Engineer: This site on an archaeal M48 family metallopeptidase mixes exposed aromatic rings and strand edges with charged side chains. How does a minibinder cover the greasy parts while accommodating the charges?

The target is: MSPELKVGPDHHYHLEFRKVKEPAVEFEPGQMTIILPKGDNPDEVVRVHSEWISHIHANVQAALRAASTRKMSGRTQPEFRNLVWKLAEECAKELGVEFYKIHFKKTADKWASCGTDGNLNFNTLMRNLPEHLIQYVVYHEIAHRKEMNHGKVFQRIMKDKFPQKRQIDMELYVYWMIVNRVS

The starting binder is: MDIFEKLERIAEKVKKKSFGLSIRFTFKPLDELAEFLIEKNGYSKEEAIKEVIYEIFVFYGEKRYKQ

A model of the two together, with the target as the first chain:
């Protein structure tokens, strides 16, 4: 059981001492933990890094509040797979690229991926996302057929299609917390 | 150098544990990213902190390839 440390009037942080060389902040869906080297003074570490800690904490709390009001779409796995296939074909035609295969499996760490060989992977946890988020993720993976890295060219491709990219990215983070947490 | 290239270099210095559900950062790389935005892009300190937080959460949630 990790102790909690109150920092400032409205802040409560989970705190853990571990075998590490320097202080760190660790995030999980809907959680934030301050990791300290054994022997470090928790009050001093939090004081020195208070601006980062407070802003990160506020971001996590805002995402938790957003998640508590979000609704999931109803969809069967076959309906999800058909939707992804349709969107992938549309996106590939629009971008003038080809892909090899689409795979579906549950993974712990990402919505989707694209290999250099053109294999696309989509997380089955996407099944109940609103359709516009599924479209975004599919477009994102198909765009990797043009640019494998996330540099300026890739960002321009995504922003040209989705001017609201920043908002969508934050929505995906919120839904990631929902699908990986019951409450 | 753009912020994505800088994030990639910093990500090599940051170690992840478990199933990729958690993200861990030490504070020096965060300061370096914020200073980059302030000096090269004219951000205020508050804007830089918010942007760094956004990019790190999005970068790790969106950008990782399955190897």

Analyst: We can compare each candidate with the best design so far, the baseline. All structures and outcomes here are model predictions, untested by experiment.

Engineer: Take R64M. Binder R64, on the third helix, lies against target D109 and hydrogen-bonds to its backbone.

Analyst: That is expected to help, and it becomes the baseline. M64 packs against target W111 and W176 and makes a backbone hydrogen bond with W111. A flexible, nonpolar chain probably suits these rings better than a charged one.

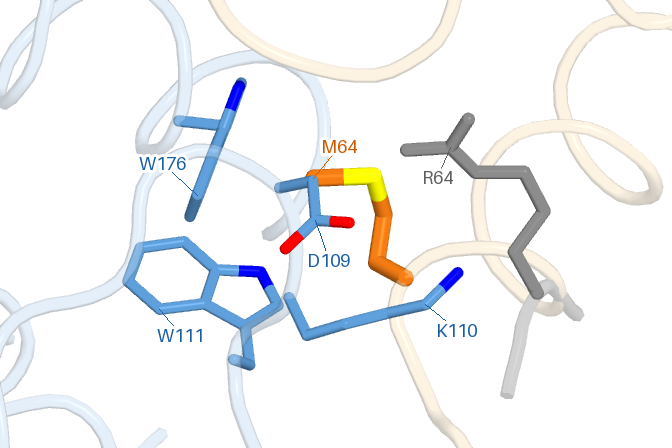
R64M near target D109, W111 and W176, with the old side chain gray, the new one orange and target residues blue. Dashes in these pictures mark polar contacts in a single prediction; only those that persist from model to model count as bonds in the text.

Engineer: What about F19W/K66Y? In the binder's loops, F19 contacts target P29 and N180, while K66 touches K110 and pairs its backbone with A112 and C114.

Analyst: The ranking is essentially unchanged, so the baseline stays. W19 only grazes target A108, and Y66 settles against H144 and H150. Gains and losses may cancel.

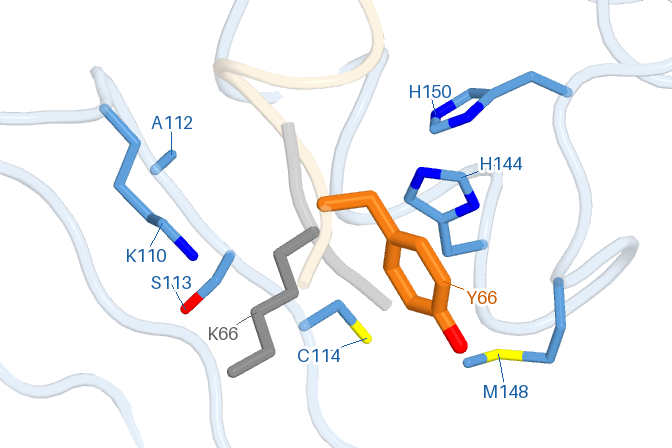
K66Y with target K110, A112, C114, H144 and H150.

Engineer: Binder E51, on the third helix, forms a salt bridge with target R166. How does E51Y fare?

Analyst: It ranks far lower and is dropped. No reliable pose emerges, so the cause is uncertain: the lost charge or the bulky ring could be responsible.

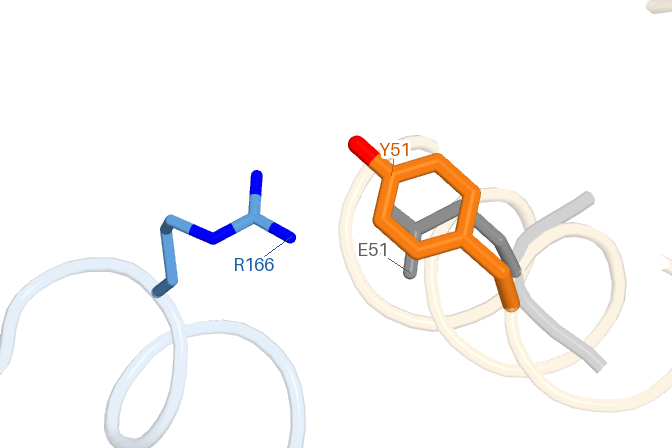
E51Y beside target R166.

Engineer: And E46Y? Binder E46, on the same helix, just brushes target H55.

Analyst: The calculation strongly disfavors it. Y46 finds no lasting partner, the binder shifts, and hydrogen bonds to target E28 and H140 disappear. The old contact is too slight to explain this.

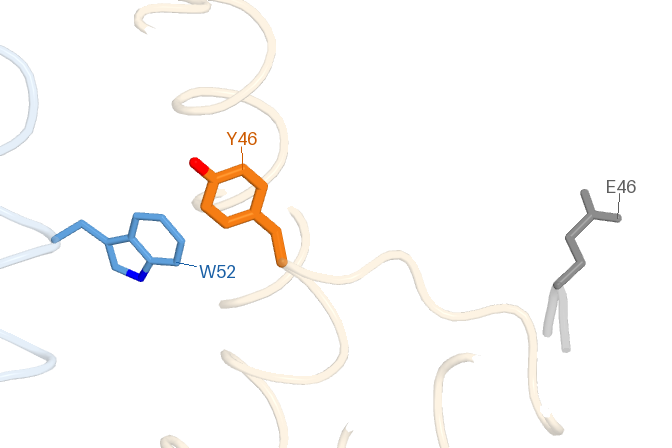
E46Y near target W52.

Engineer: Consider G61N/M64L. Binder G61 has no consistent contact, and M64 sits against target W111 and W176.

Analyst: This pair is predicted to bind better and is carried forward. N61 hydrogen-bonds to target W111 and D169 and packs against L172. L64 retains the tryptophan contacts and backbone bond, adding K110. An amide plausibly fills vacant space with polar partners, but neither replacement can take sole credit.

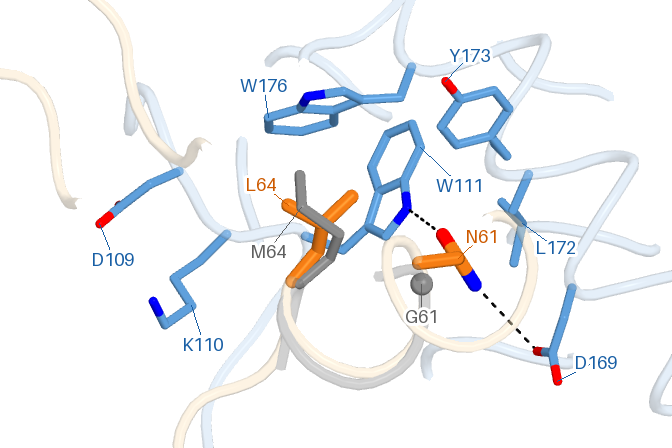
G61N/M64L among target K110, W111, D169, L172 and W176.

Engineer: On the binder's second helix, D31 hydrogen-bonds to target W52. What does D31G do?

Analyst: It is expected to hurt badly, and the model cannot place the binder with confidence. Glycine removes the hydrogen-bonding side chain and may also loosen the helix.

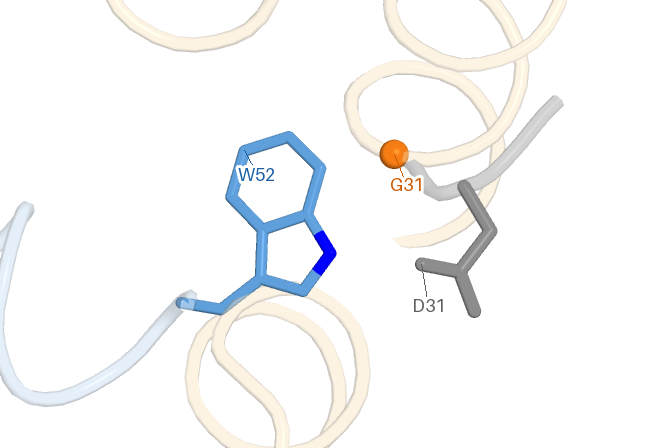
D31G beside target W52.

Engineer: How about E51A/I53T? Binder E51 pairs with target R166, and I53 nestles among W52, H55, I56 and N59.

Analyst: The candidate ranks about level, and the baseline stands. A51 loses the salt bridge, while T53 keeps those neighbors except W52. The bridge therefore looks dispensable, at least in this pair, which suggests that tyrosine's bulk is the trouble in E51Y.

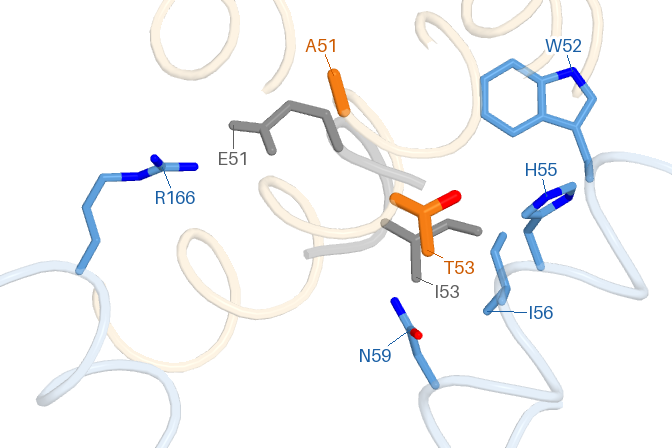
E51A/I53T with target W52, H55, I56, N59 and R166.

Engineer: Now R24M, on the binder's second strand. R24 touches target A24 and forms a salt bridge with E26, close to R18.

Analyst: The calculation favors it, making it the new baseline. M24 keeps the contact with target A24. Binder S22 switches its hydrogen bond from target E28 to E26, and binder F19 gains L125 and W176. Relieving repulsion from target R18 may outweigh losing the salt bridge.

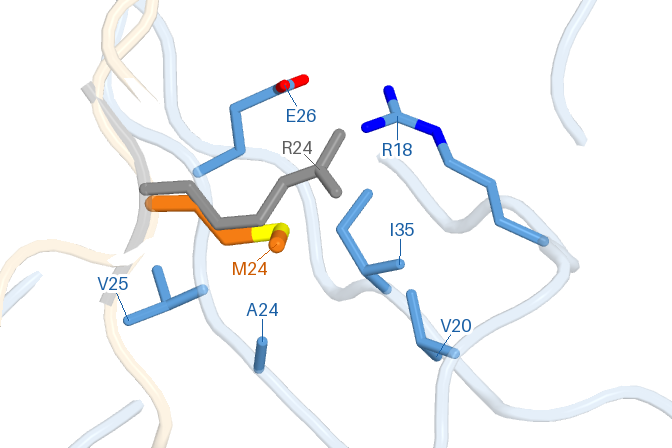
R24M with target R18, A24 and E26.

Engineer: Binder K45, on the third helix, barely reaches target E51. What happens with K45R?

Analyst: The prediction hardly moves, so lysine stays. R45 forms a salt bridge with target E51, but binder D31 now lies near that same acid, perhaps offsetting the gain.

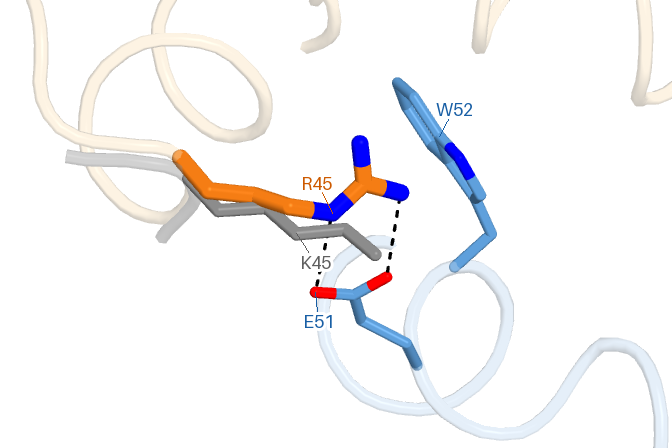
K45R near target E51 and W52.

Engineer: What of I49E/K50W? Binder I49 rests against target E51, W52 and H55, while K50 skims H55 and N59.

Analyst: Predicted binding is much worse, with no dependable pose, and the pair is discarded. An acid beside target E51 and W52 could be costly, as could the added bulk at binder position 50. The effects cannot be separated.

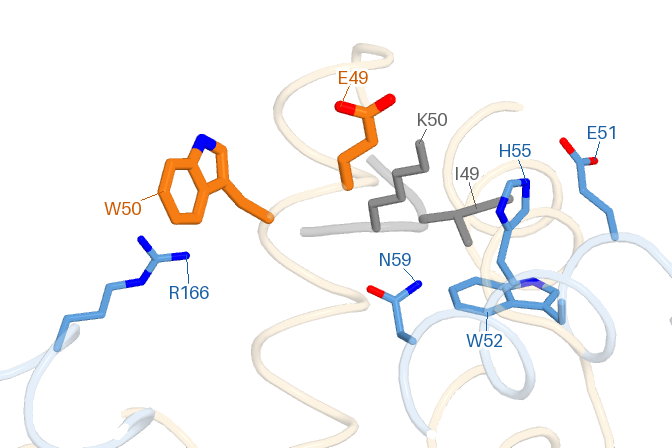
I49E/K50W with target E51, W52, H55 and N59.

Engineer: Take K66S. Binder K66 contacts target K110 and S113, with a backbone hydrogen bond to A112.

Analyst: It is expected to make little difference and is not kept. S66 has a backbone hydrogen bond to target K110 instead. Together with the tyrosine candidate, this suggests a tolerant position.

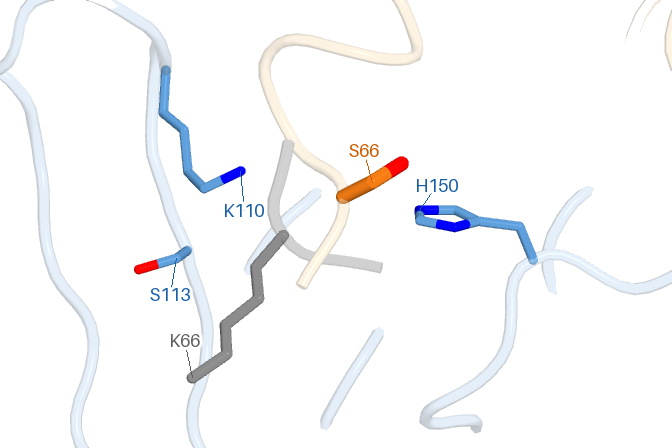
K66S near target K110 and S113.

Engineer: And K45E, at that light contact between binder K45 and target E51?

Analyst: This one ranks much lower. E45 puts a negative charge near target E51, and binder F19 loses A108 and L125. Repulsion is a likely cause, consistent with lysine and arginine both being acceptable.

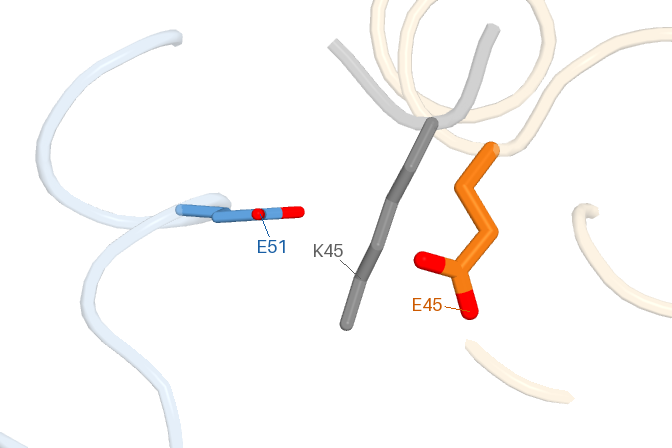
K45E beside target E51.

Engineer: Binder F27, on the second helix, packs among target P23, A24, V25, H49, W52 and I53. How does F27L compare?

Analyst: It is heavily disfavored by the calculation. L27 gains a backbone hydrogen bond to target P23 but no longer reaches W52 or I53. The larger ring seems necessary to span the pocket between the target's strand and helix.

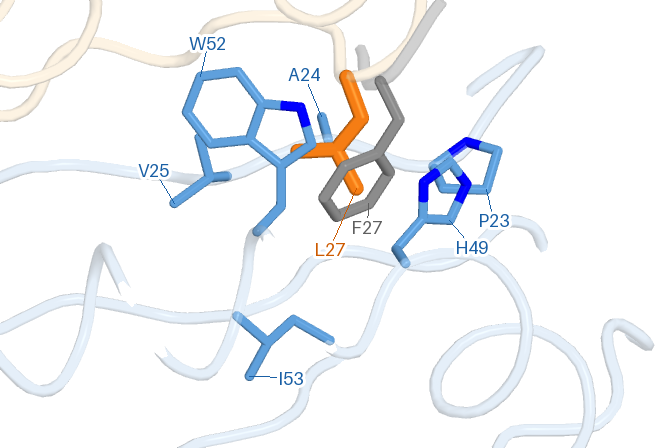
F27L among target P23, A24, V25, H49, W52 and I53.

Engineer: Consider F25I/I56M. Both binder residues touch target F27, and F25 also pairs its backbone with target V25.

Analyst: The pair is predicted to bind worse, so the baseline holds. Those contacts all survive, although binder K17 loses target E28 and F19 loses L125. The fit around target F27 may be poorer, but the contacts identify no culprit.

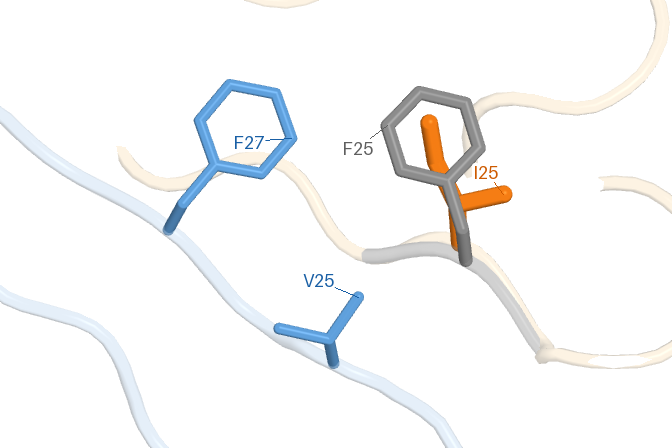
F25I with target V25 and F27.

Engineer: On the third helix, binder Y54 lies against target R166 and M170. What does Y54E do?

Analyst: That is expected to hurt, and tyrosine stays. E54 forms a salt bridge with target R166 but gives up M170. An exposed ion pair probably cannot repay the loss of a ring covering nonpolar surface.

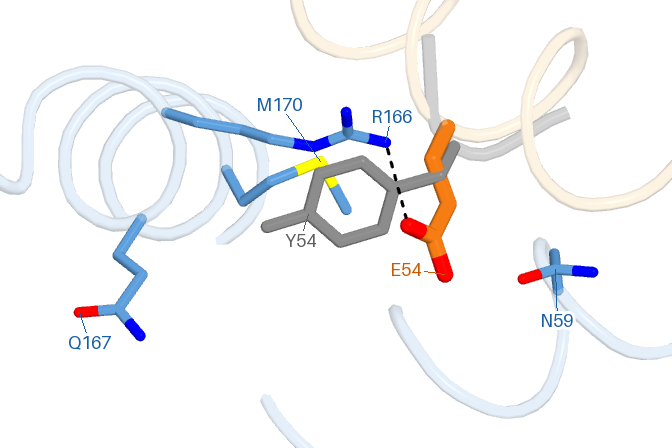
Y54E near target R166 and M170.

Engineer: What about I49W alone, where binder I49 meets target E51, W52 and H55?

Analyst: It ranks below the baseline. W49 touches the same residues, while binder F19 loses target L125 and W176. The larger side chain may disturb how the binder sits without finding new partners.

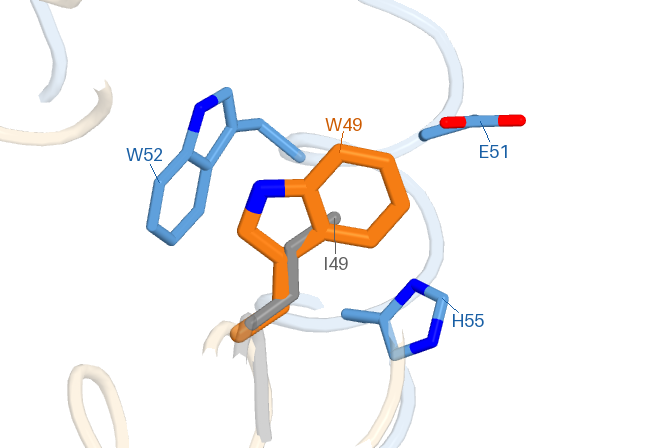
I49W against target E51, W52 and H55.

Engineer: Binder L30, on the second helix, also packs against target W52. How does L30Y fare?

Analyst: Binding is predicted to be far worse. Y30 still touches target W52, but the distant salt bridge from binder K16 to target D109 is lost. The ring may be too large or polar here, though the local contacts do not show why.

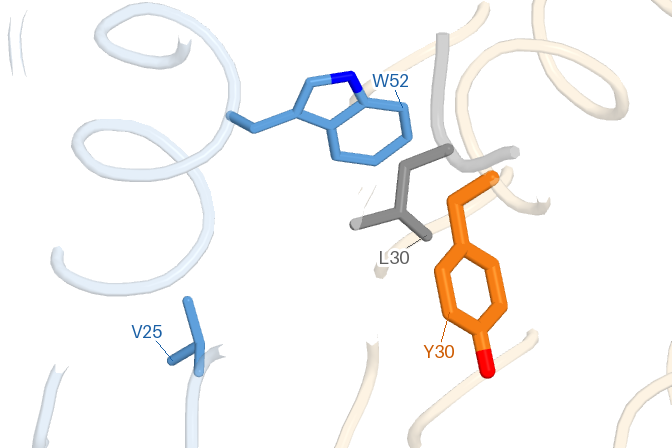
L30Y near target V25 and W52.

Engineer: And K16M? Binder K16, on the first strand, packs against target D109 as well as pairing with its charge.

Analyst: The calculation disfavors it by a wide margin. M16 preserves the packing but cannot form the salt bridge, and binder F19 loses target A108, L125 and W176. The positive charge probably helps anchor this region.

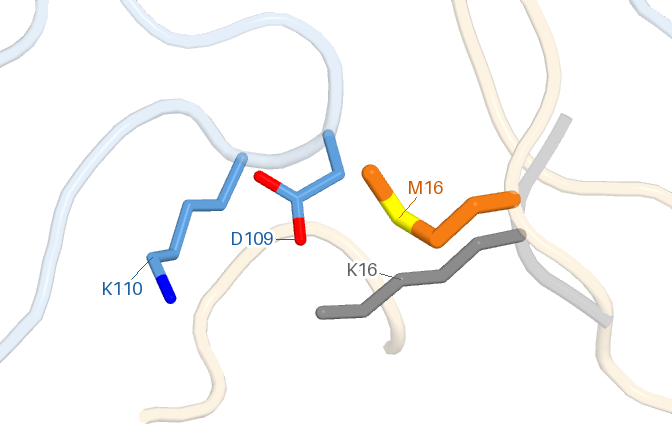
K16M beside target D109 and K110.

Engineer: Which design comes out best overall?

Analyst: The one carrying R24M/G61N/R64L, which ranks far higher than the start and has a confidently predicted interface.

Its sequence is: MDIFEKLERIAEKVKKKSFGLSIMFTFKPLDELAEFLIEKNGYSKEEAIKEVIYEIFVFYNEKLYKQ

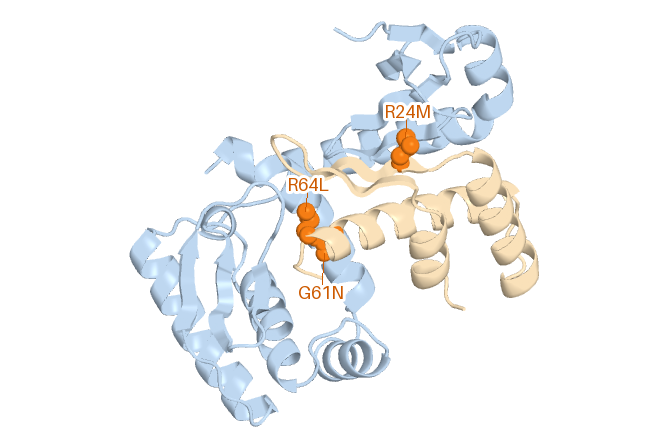
The final complex, with the target pale blue, the binder pale orange and side chains that differ from the start as orange spheres.

Engineer: So what does this target want from a binder?

Analyst: The predictions favor a closely fitted patch around target W52: an aromatic ring at binder position 27, aliphatic chains at 30 and 49, and a hydrogen-bonding aspartate at 31. Binder I23 and F25 pair their backbones with the target's strand, and methionine is preferred to arginine at binder position 24, near target R18.

Elsewhere on the binder, they favor tyrosine at 54 over target M170, and a nonpolar chain at 64 against target W111 and W176, with leucine best supported alongside asparagine at 61. Binder position 16 wants a positive charge facing target D109, while 66 appears permissive.

They argue against an acid at binder position 45, bulky aromatics at 30, 46, 49 or 51, and smaller residues at 27 or 31. Salt bridges need judging individually: the one at 16 appears important, whereas adding one at 45 or 54 brings no predicted gain.